# Interface mutations in a minibinder against flagellar FliJ

Target, the flagellar protein FliJ: MTRKKRSQRLKPVQKLAGQGEKDASRALGQSQQALAEQEARLEQLRSYREEYRQMFEGKDRAVDPRRLRDERAFLARLDEVIRQQEGVVQSNMAEFEDKREGWIEARSRVNALDRAAERYRSGEQREQDKREQRDQDELAGRRSQD

Starting minibinder, 94 residues: MEEILRRAEELLEMVKAIKDKESAQRAIDFIKDLLQVVEDDPDLSDHDKEYIKVLLEWELNVVKLIKRTGDLTLKKPVARAIRHIIAAMRRLMS

The predicted pose of the binder on its target:
């Protein structure tokens, strides 16, 4: 019973590592998309905060106390939502960084296994070539006796 | 969440059509109703609800200003902002 070659025994491990890299790549892409969405929300909220200054604070008009209270209440709420969104962006950035590190590790494992398999195949091919050369020399010697 | 998006698109057309205090009041009432629909949506997270509500409340304040002053030049900024809100709602659905 012939034993499987080292390169053939490595194939199941290579397949698992390849699937792991694909899974890590998917998780990274999902985290990048989530981060981009939260960054867009933060930018929109900050844009509204600036528009408040231009539209309401920059007008020279008689100030109605009831309107002033309503505007201050809304501004306080907007500033709180902005602070909360800043926290969400930081959490999503940390998640993206974790997924990126995971993908780098998964990719490195695939590359290391591919290099090992390549070394094994090169060695196995040299041994096969030596056997084939001996077999051809023996066949040529037998034909010449006849 | 598709109902919220449909209503936001209808609001955009209502804002474009503002021409007087009565049409401004109709838009105000429509935004207030939409805020309640967002609050009651079972699929949105509390965080997403607060985000959408703050954007809509800002526009509500601007439409109230339109009604108070008659300044129709503010319709364009409101319409632009509602288009951005619609885009945000679509991102939440995807």
């Amino acid at each position: 019973m012939t034993r499987k070659k080292r390169s053939q025994r490595l194939k199941p491990v290579q397949k698992l590592a390849g699937q792991g890299e694909k899974d890590a790549s998917r998780a990274l892409g999902q985290s990048q998309q989530a981060l981009a969405e939260q960054e867009a929300r933060l930018e929109q909220l900050r844009s509204y905060r600036e528009e408040y200054r231009q539209m309401f604070e920059g007008k020279d008009r008689a100030v109605d106390p009831r309107r002033l209270r309503d505007e201050r209440a809304f501004l306080a709420r907007l500033d709180e939502v902005i602070r909360q969104q800043e926290g969400v962006v930081q959490s999503n950035m940390a998640e993206f960084e974790d997924k990126r590190e995971g993908w780098i590790e998964a990719r490195s494992r695939v590359n290391a296994l591919d290099r090992a398999a390549e070394r094994y195949r090169s060695g196995e091919q040299r041994e096969q070539d030596k056997r084939e050369q001996r077999d051809q020399d023996e066949l040529a010697g037998r034909r010449s006796q006849d | 969440m598709e109902e919220i998006l449909r209503r936001a698109e209808e609001l955009l057309e209502m804002v474009k059509a503002i021409k007087d205090k009565e049409s401004a009041q109709r838009a105000i009432d429509f935004i207030k109703d939409l805020l309640q629909v967002v609050e009651d949506d079972p699929d949105l997270s509390d965080h997403d609800k607060e985000y959408i509500k703050v954007l809509l409340e800002w526009e509500l304040n601007v439409v109230k200003l339109i009604k108070r002053t008659g300044d129709l030049t503010l319709k364009k900024p409101v319409a632009r902002a509602i288009r951005h809100i619609i885009a945000a709602m679509r991102r939440l659905m995807s």

The site is a helical surface of FliJ where L45, Y48, Y52, M55, F56, F74, L78 and V81 form an aromatic and aliphatic patch, accompanied by the charged residues E37, R41, E51, R67 and R77. The binder meets it with helix 3 (positions 47 to 69 below) and helix 4 (positions 74 to 91).

All structures and changes in binding described here come from computational prediction, and none was measured in the laboratory. Each variant is made from, and compared with, the best design so far, called the reference. Mutations always refer to the binder.

## E50Q and L65F

In the starting design, binder E50 forms a salt bridge with target R77, and binder L65 rests against target F56. The variant is predicted to bind worse and is set aside. No reliable pose emerges, so the lost charge pair and the bulkier ring are only possible causes.

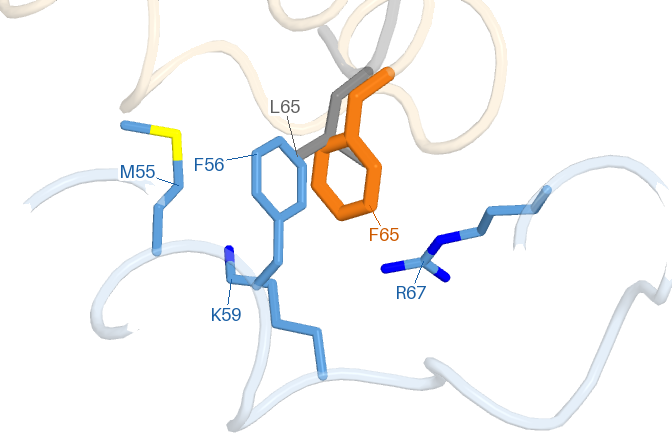
L65F near target M55, F56 and R67, with the old side chain in gray, the new one in orange and target residues in blue. The close-ups each come from a single predicted structure, whose polar contacts are dashed; the description keeps to bonds found in a majority of the models.

## L55F, R68L and T69K

Binder L55 lies against target Q44 and Y48, binder R68 meets the similarly charged target R67, and binder T69 has no consistent partner. Predicted affinity is lower, so the starting design remains the reference. The binder cannot be placed with confidence, and contacts offer no explanation.

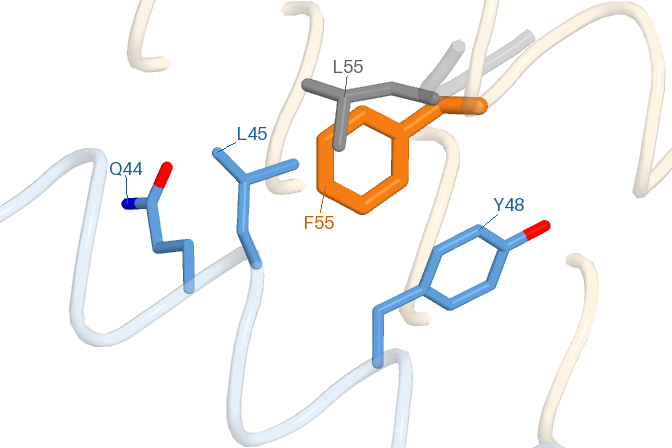
L55F beside target Q44, L45 and Y48.

## H47N, W58F and L74H

Binder H47 hydrogen-bonds to target Q85 and touches V88. Binder W58 sits among target Y48, E51, Y52, F56 and F74, while binder L74 contacts target M55. The modelled interface improves greatly, and all three mutations enter the reference.

F58 keeps the tryptophan's partners except target F56, H74 still meets target M55, and N47 only grazes the surface. Binder Y51 loses its hydrogen bond to target Q44. The smaller ring at 58 may fit the aromatic cluster more comfortably, but its contribution is not isolated.

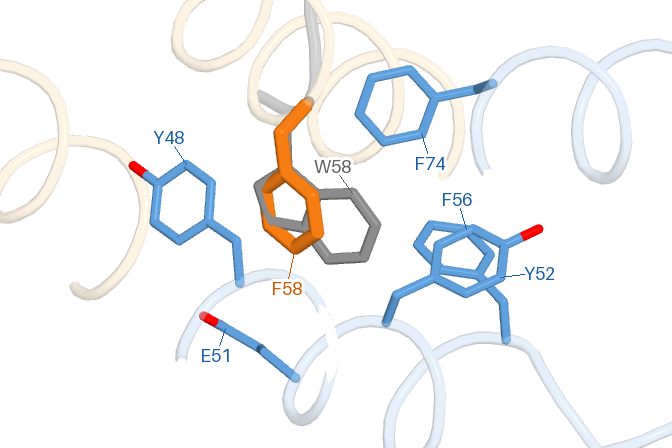
W58F among target Y48, E51, Y52, F56 and F74.

## N47Y and Y51S

Binder N47 makes only glancing contacts, whereas binder Y51 lies across target R41 and L45. This variant is predicted to bind far worse and is dropped. It yields no dependable pose. Serine plausibly removes useful packing surface, although the large tyrosine at 47 could also interfere.

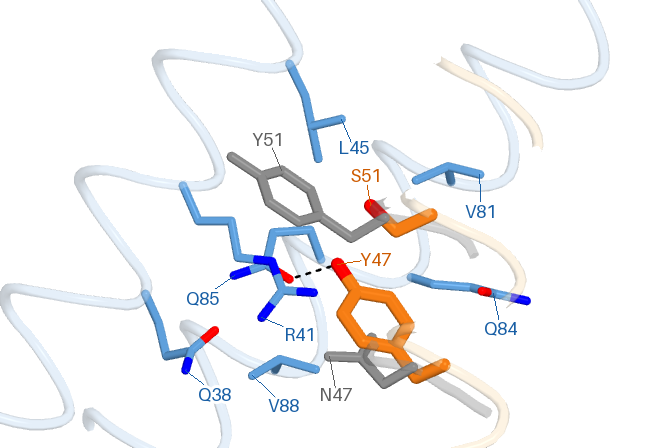
N47Y and Y51S with target Q38, R41, L45, Q85 and V88.

## D48S, F58Y and R68D

Binder D48 pairs with target R41, binder F58 contacts target Y48, E51, Y52 and F74, and binder R68 adjoins target R67. Predicted affinity is essentially unchanged, and the reference stays.

S48 hydrogen-bonds to target R41, Y58 adds a hydrogen bond to target E51, and D68 forms a salt bridge with target R67, which now also lies near binder K64. The new bonds may be offset by that repulsion and the lost salt bridge at 48.

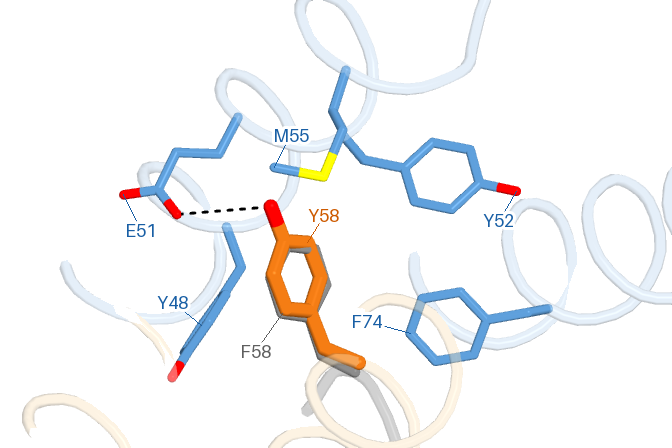
F58Y with target Y48, E51, Y52 and F74.

## N47T, L55I and F58Y

Binder N47 skims the target around Q85, binder L55 touches target Y48, and binder F58 occupies the aromatic cluster. The modelled interaction gets weaker, and the mutations are not kept.

The pose shifts: T47 meets target Q85, I55 only brushes target F74, and Y58 lies against target F56, D70, E71 and F74. Because the previous variant accommodates Y58, the β-branched residues at 47 and 55, which suit helices poorly, are the likelier causes.

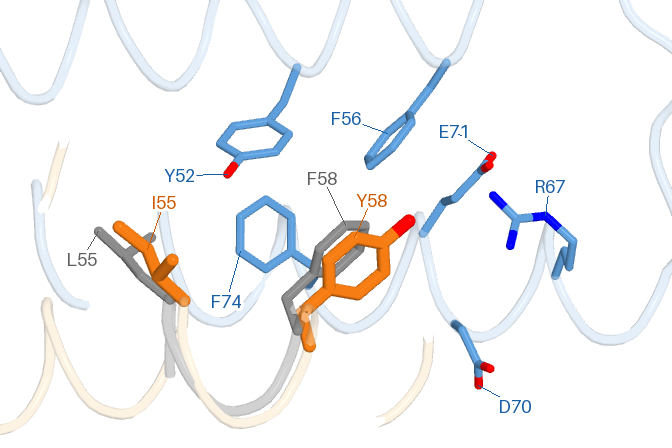
F58Y and L55I near target F56, D70, E71 and F74, with the old binder laid onto the new pose.

## Y51F and E59T

Binder Y51 covers target R41 and L45, and binder E59 hydrogen-bonds to target Y48. Together the mutations are predicted to stabilize the complex, and this variant becomes the reference.

F51 retains both contacts, while T59 has no steady partner. Target Y48 gains a hydrogen bond to the backbone at binder R80, and binder N61 and P77 reach target Y52 and M55, respectively. Binder F58 loses contact with target E51. Removing the glutamate may free target Y48 to settle against helix 4.

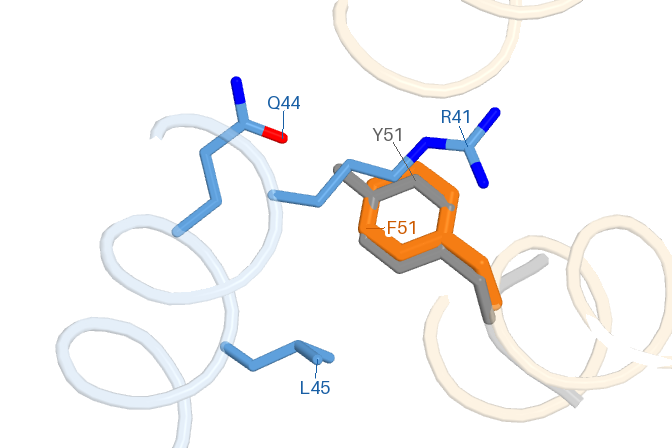
Y51F beside target R41, Q44 and L45.

## N47F and R68K

In the new reference, binder N47 hydrogen-bonds to target Q38, and binder R68 leans on target R67. The modelled interface deteriorates, so neither mutation is retained.

F47 trades the hydrogen bond for contact with target Q84 and Q85. K68 keeps the repulsion with target R67 but loses the packing, and binder R91 loses its salt bridge to target E37. These losses may outweigh the new ring's contacts.

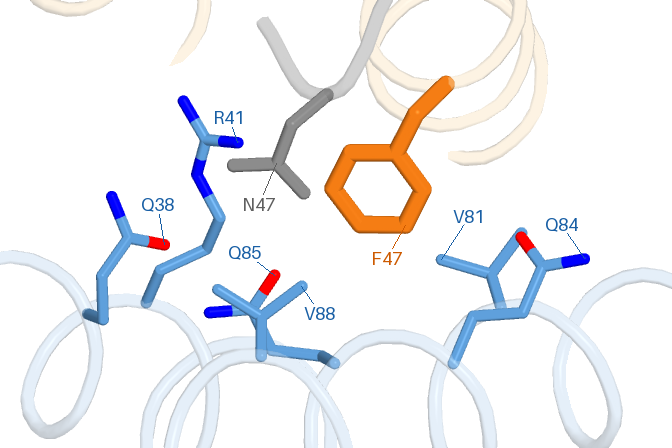
N47F near target Q38, Q84 and Q85.

## N47S and A81Q

Binder N47 bonds to target Q38, while binder A81 touches target Y48 and makes a backbone hydrogen bond with it. The pair is predicted to destabilize the complex and is discarded.

S47 has no lasting contact. Q81 still touches target Y48, but the backbone hydrogen bonds at binder 80 and 81 disappear, as do the contacts of binder N61 and H74. The longer side chain may hold helix 4 away from the target.

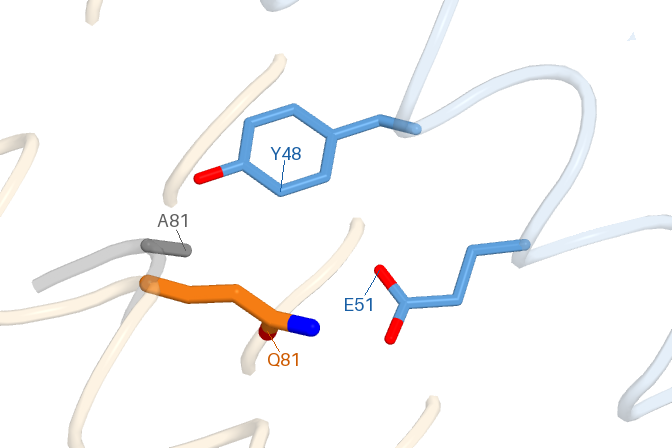
A81Q beside target Y48 and E51.

## K53Q, L55Y and L65A

Binder K53 sits near the positive target R77, and binder L55 and L65 contact target Y48 and F56, respectively. Predicted affinity is much lower, leaving the reference in place.

Q53 hardly reaches target R77, Y55 keeps target Y48 and hydrogen-bonds to Q44, and A65 still meets target F56. These contacts do not explain so large a loss, though crowding at 55 or reduced burial at 65 could contribute.

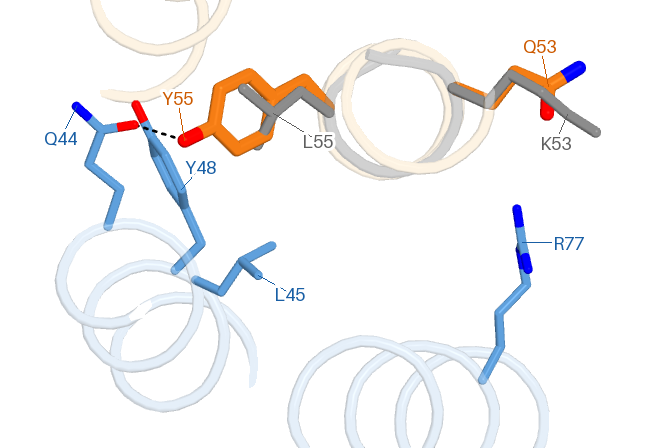
L55Y and K53Q with target Q44, Y48 and R77.

## F51Y and R68Q

Binder F51 rests on target R41 and L45, and binder R68 neighbours target R67. The variant is predicted to bind about equally well and is not adopted. Y51 adds a hydrogen bond to target Q44, and Q68 replaces repulsion with a hydrogen bond to target R67. Such bonds may merely repay the cost of displacing water.

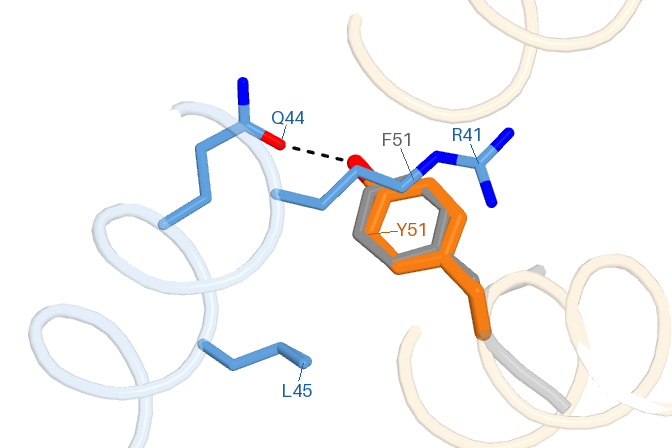
F51Y with target R41, Q44 and L45.

## F51V, E57D and R91Y

Binder F51 spans target R41 and L45. Binder E57 touches target F74 and pairs with R77, and binder R91 pairs with target E37. The modelled interaction weakens, and the reference is retained.

V51 no longer reaches target L45, and Y91 touches target Q33 and E37 without a salt bridge, whereas D57 keeps its charge pair. Binder H74 also leaves target M55. Reduced packing and the lost salt bridge are both plausible causes.

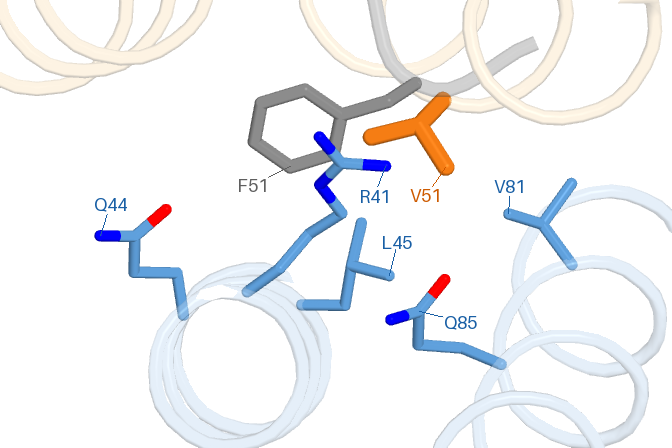
F51V near target R41, Q44 and L45.

## F51Y, H74K and A79K

Binder F51 contacts target R41 and L45, binder H74 contacts target M55, and binder A79 has no regular partner. The modelled interface holds steady, with no change of reference. Y51 again bonds to target Q44, K74 keeps the contact with target M55, and K79 remains unengaged. The lysine's aliphatic stem may stand in for the histidine ring.

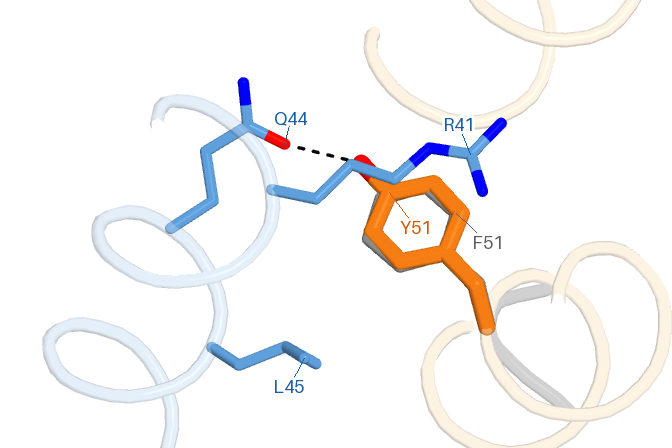
F51Y alongside target R41, Q44 and L45.

## H74Y and R91K

Binder H74 lies against target M55, and binder R91 forms a salt bridge with target E37. Predicted affinity stays about level, and the reference stands. Y74 preserves the methionine contact, while K91 scarcely reaches target E37. That salt bridge therefore seems dispensable, unless the tyrosine compensates for it.

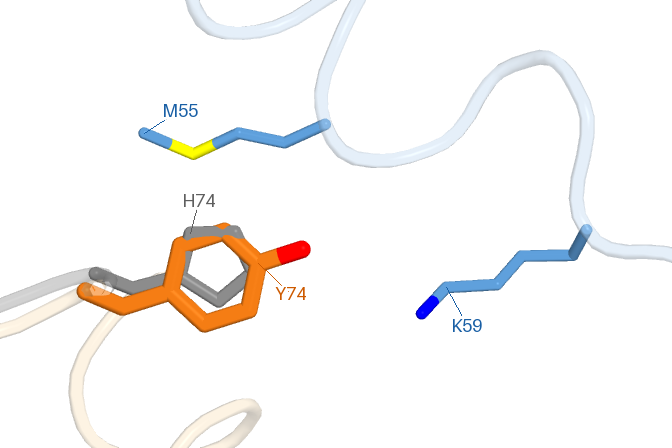
H74Y beside target M55 and K59.

## V54Q, F58L and N61F

Binder V54 nestles among target F74, L78 and V81. Binder F58 contacts target Y48, Y52 and F74, and binder N61 touches target Y52. The variant is predicted to bind worse and is rejected.

In a shifted pose, Q54 touches target V81 and bonds to Q84, L58 meets target F74, R77 and L78, and F61 lies on target F74. Binder E50 loses its salt bridge. A polar residue in the hydrophobic patch and the missing ring at 58 may both disfavor the earlier alignment.

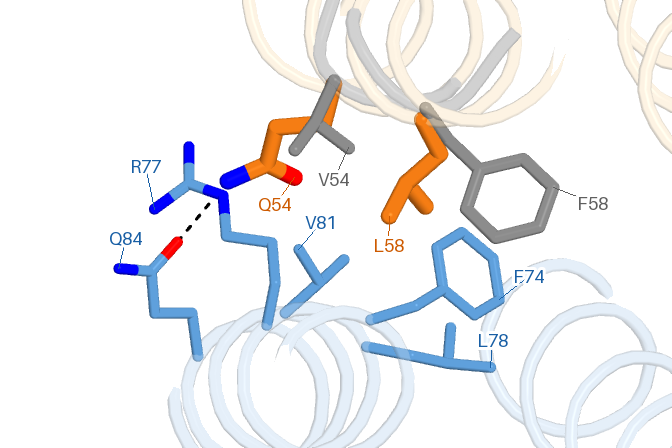
F58L and V54Q with target F74, R77, L78, V81 and Q84, with the old binder laid onto the new pose.

## N61I, V62W and P77V

Binder N61 contacts target Y52, while binder V62 and P77 both touch target M55. The modelled interface deteriorates sharply, and none of the mutations is kept.

The binder moves: I61 grazes target D70, W62 lies on target R67 and E71, and V77 stays with target M55. Binder F51 leaves target R41 for Y48, L78 and V81. Tryptophan may be too large for the space beside the methionine, though it is not tested alone.

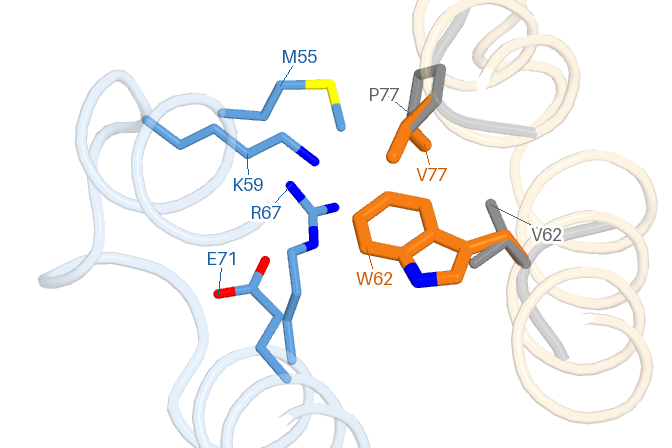
V62W and P77V near target M55, R67 and E71, with the old binder laid onto the new pose.

## Final design and what the predictions favor

The best design carries H47N, Y51F, W58F, E59T and L74H. Its interface is modelled with confidence, and it is predicted to bind far better than the starting design.

Final sequence: MEEILRRAEELLEMVKAIKDKESAQRAIDFIKDLLQVVEDDPDLSDNDKEFIKVLLEFTLNVVKLIKRTGDLTHKKPVARAIRHIIAAMRRLMS

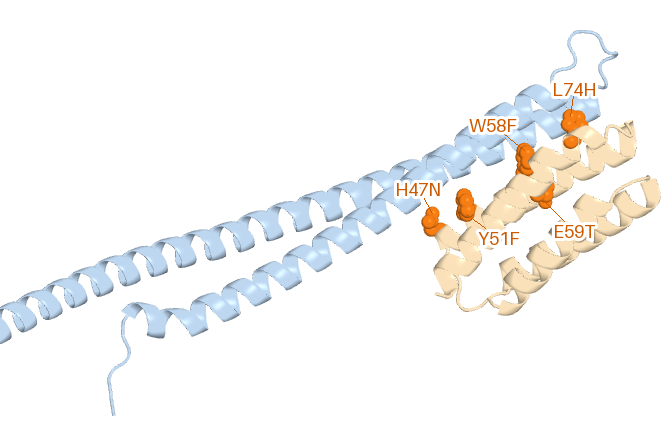
The final complex, with the target in pale blue, the binder in pale orange and side chains that differ from the start as orange spheres.

The predictions favor a hydrophobic stripe along binder helix 3, although mutations always come in groups and preferences at single positions are inferred. Position 51 suits phenylalanine or tyrosine against target R41 and L45, and position 58 suits phenylalanine among target Y48, Y52 and F74. Aliphatic side chains of moderate size, binder V54, L55, V62 and L65, complete the stripe. On helix 4, a small residue at 81 appears to let the backbone approach target Y48, perhaps helped by threonine instead of glutamate at 59.

Around this core, binder D48 pairs with target R41, binder E50 and E57 pair with target R77, and binder N47 hydrogen-bonds to target Q38. Other binder positions are more permissive: 74 accepts histidine, lysine or tyrosine, and 68 accepts arginine, glutamine or aspartate. Added polar bonds at 51, 58 and 68 bring no net predicted gain in the combinations tried.

The predictions disfavor variants with small residues at binder position 51, aromatic or β-branched residues at 55, a polar residue at 54, or added bulk at 47, 62 or 81.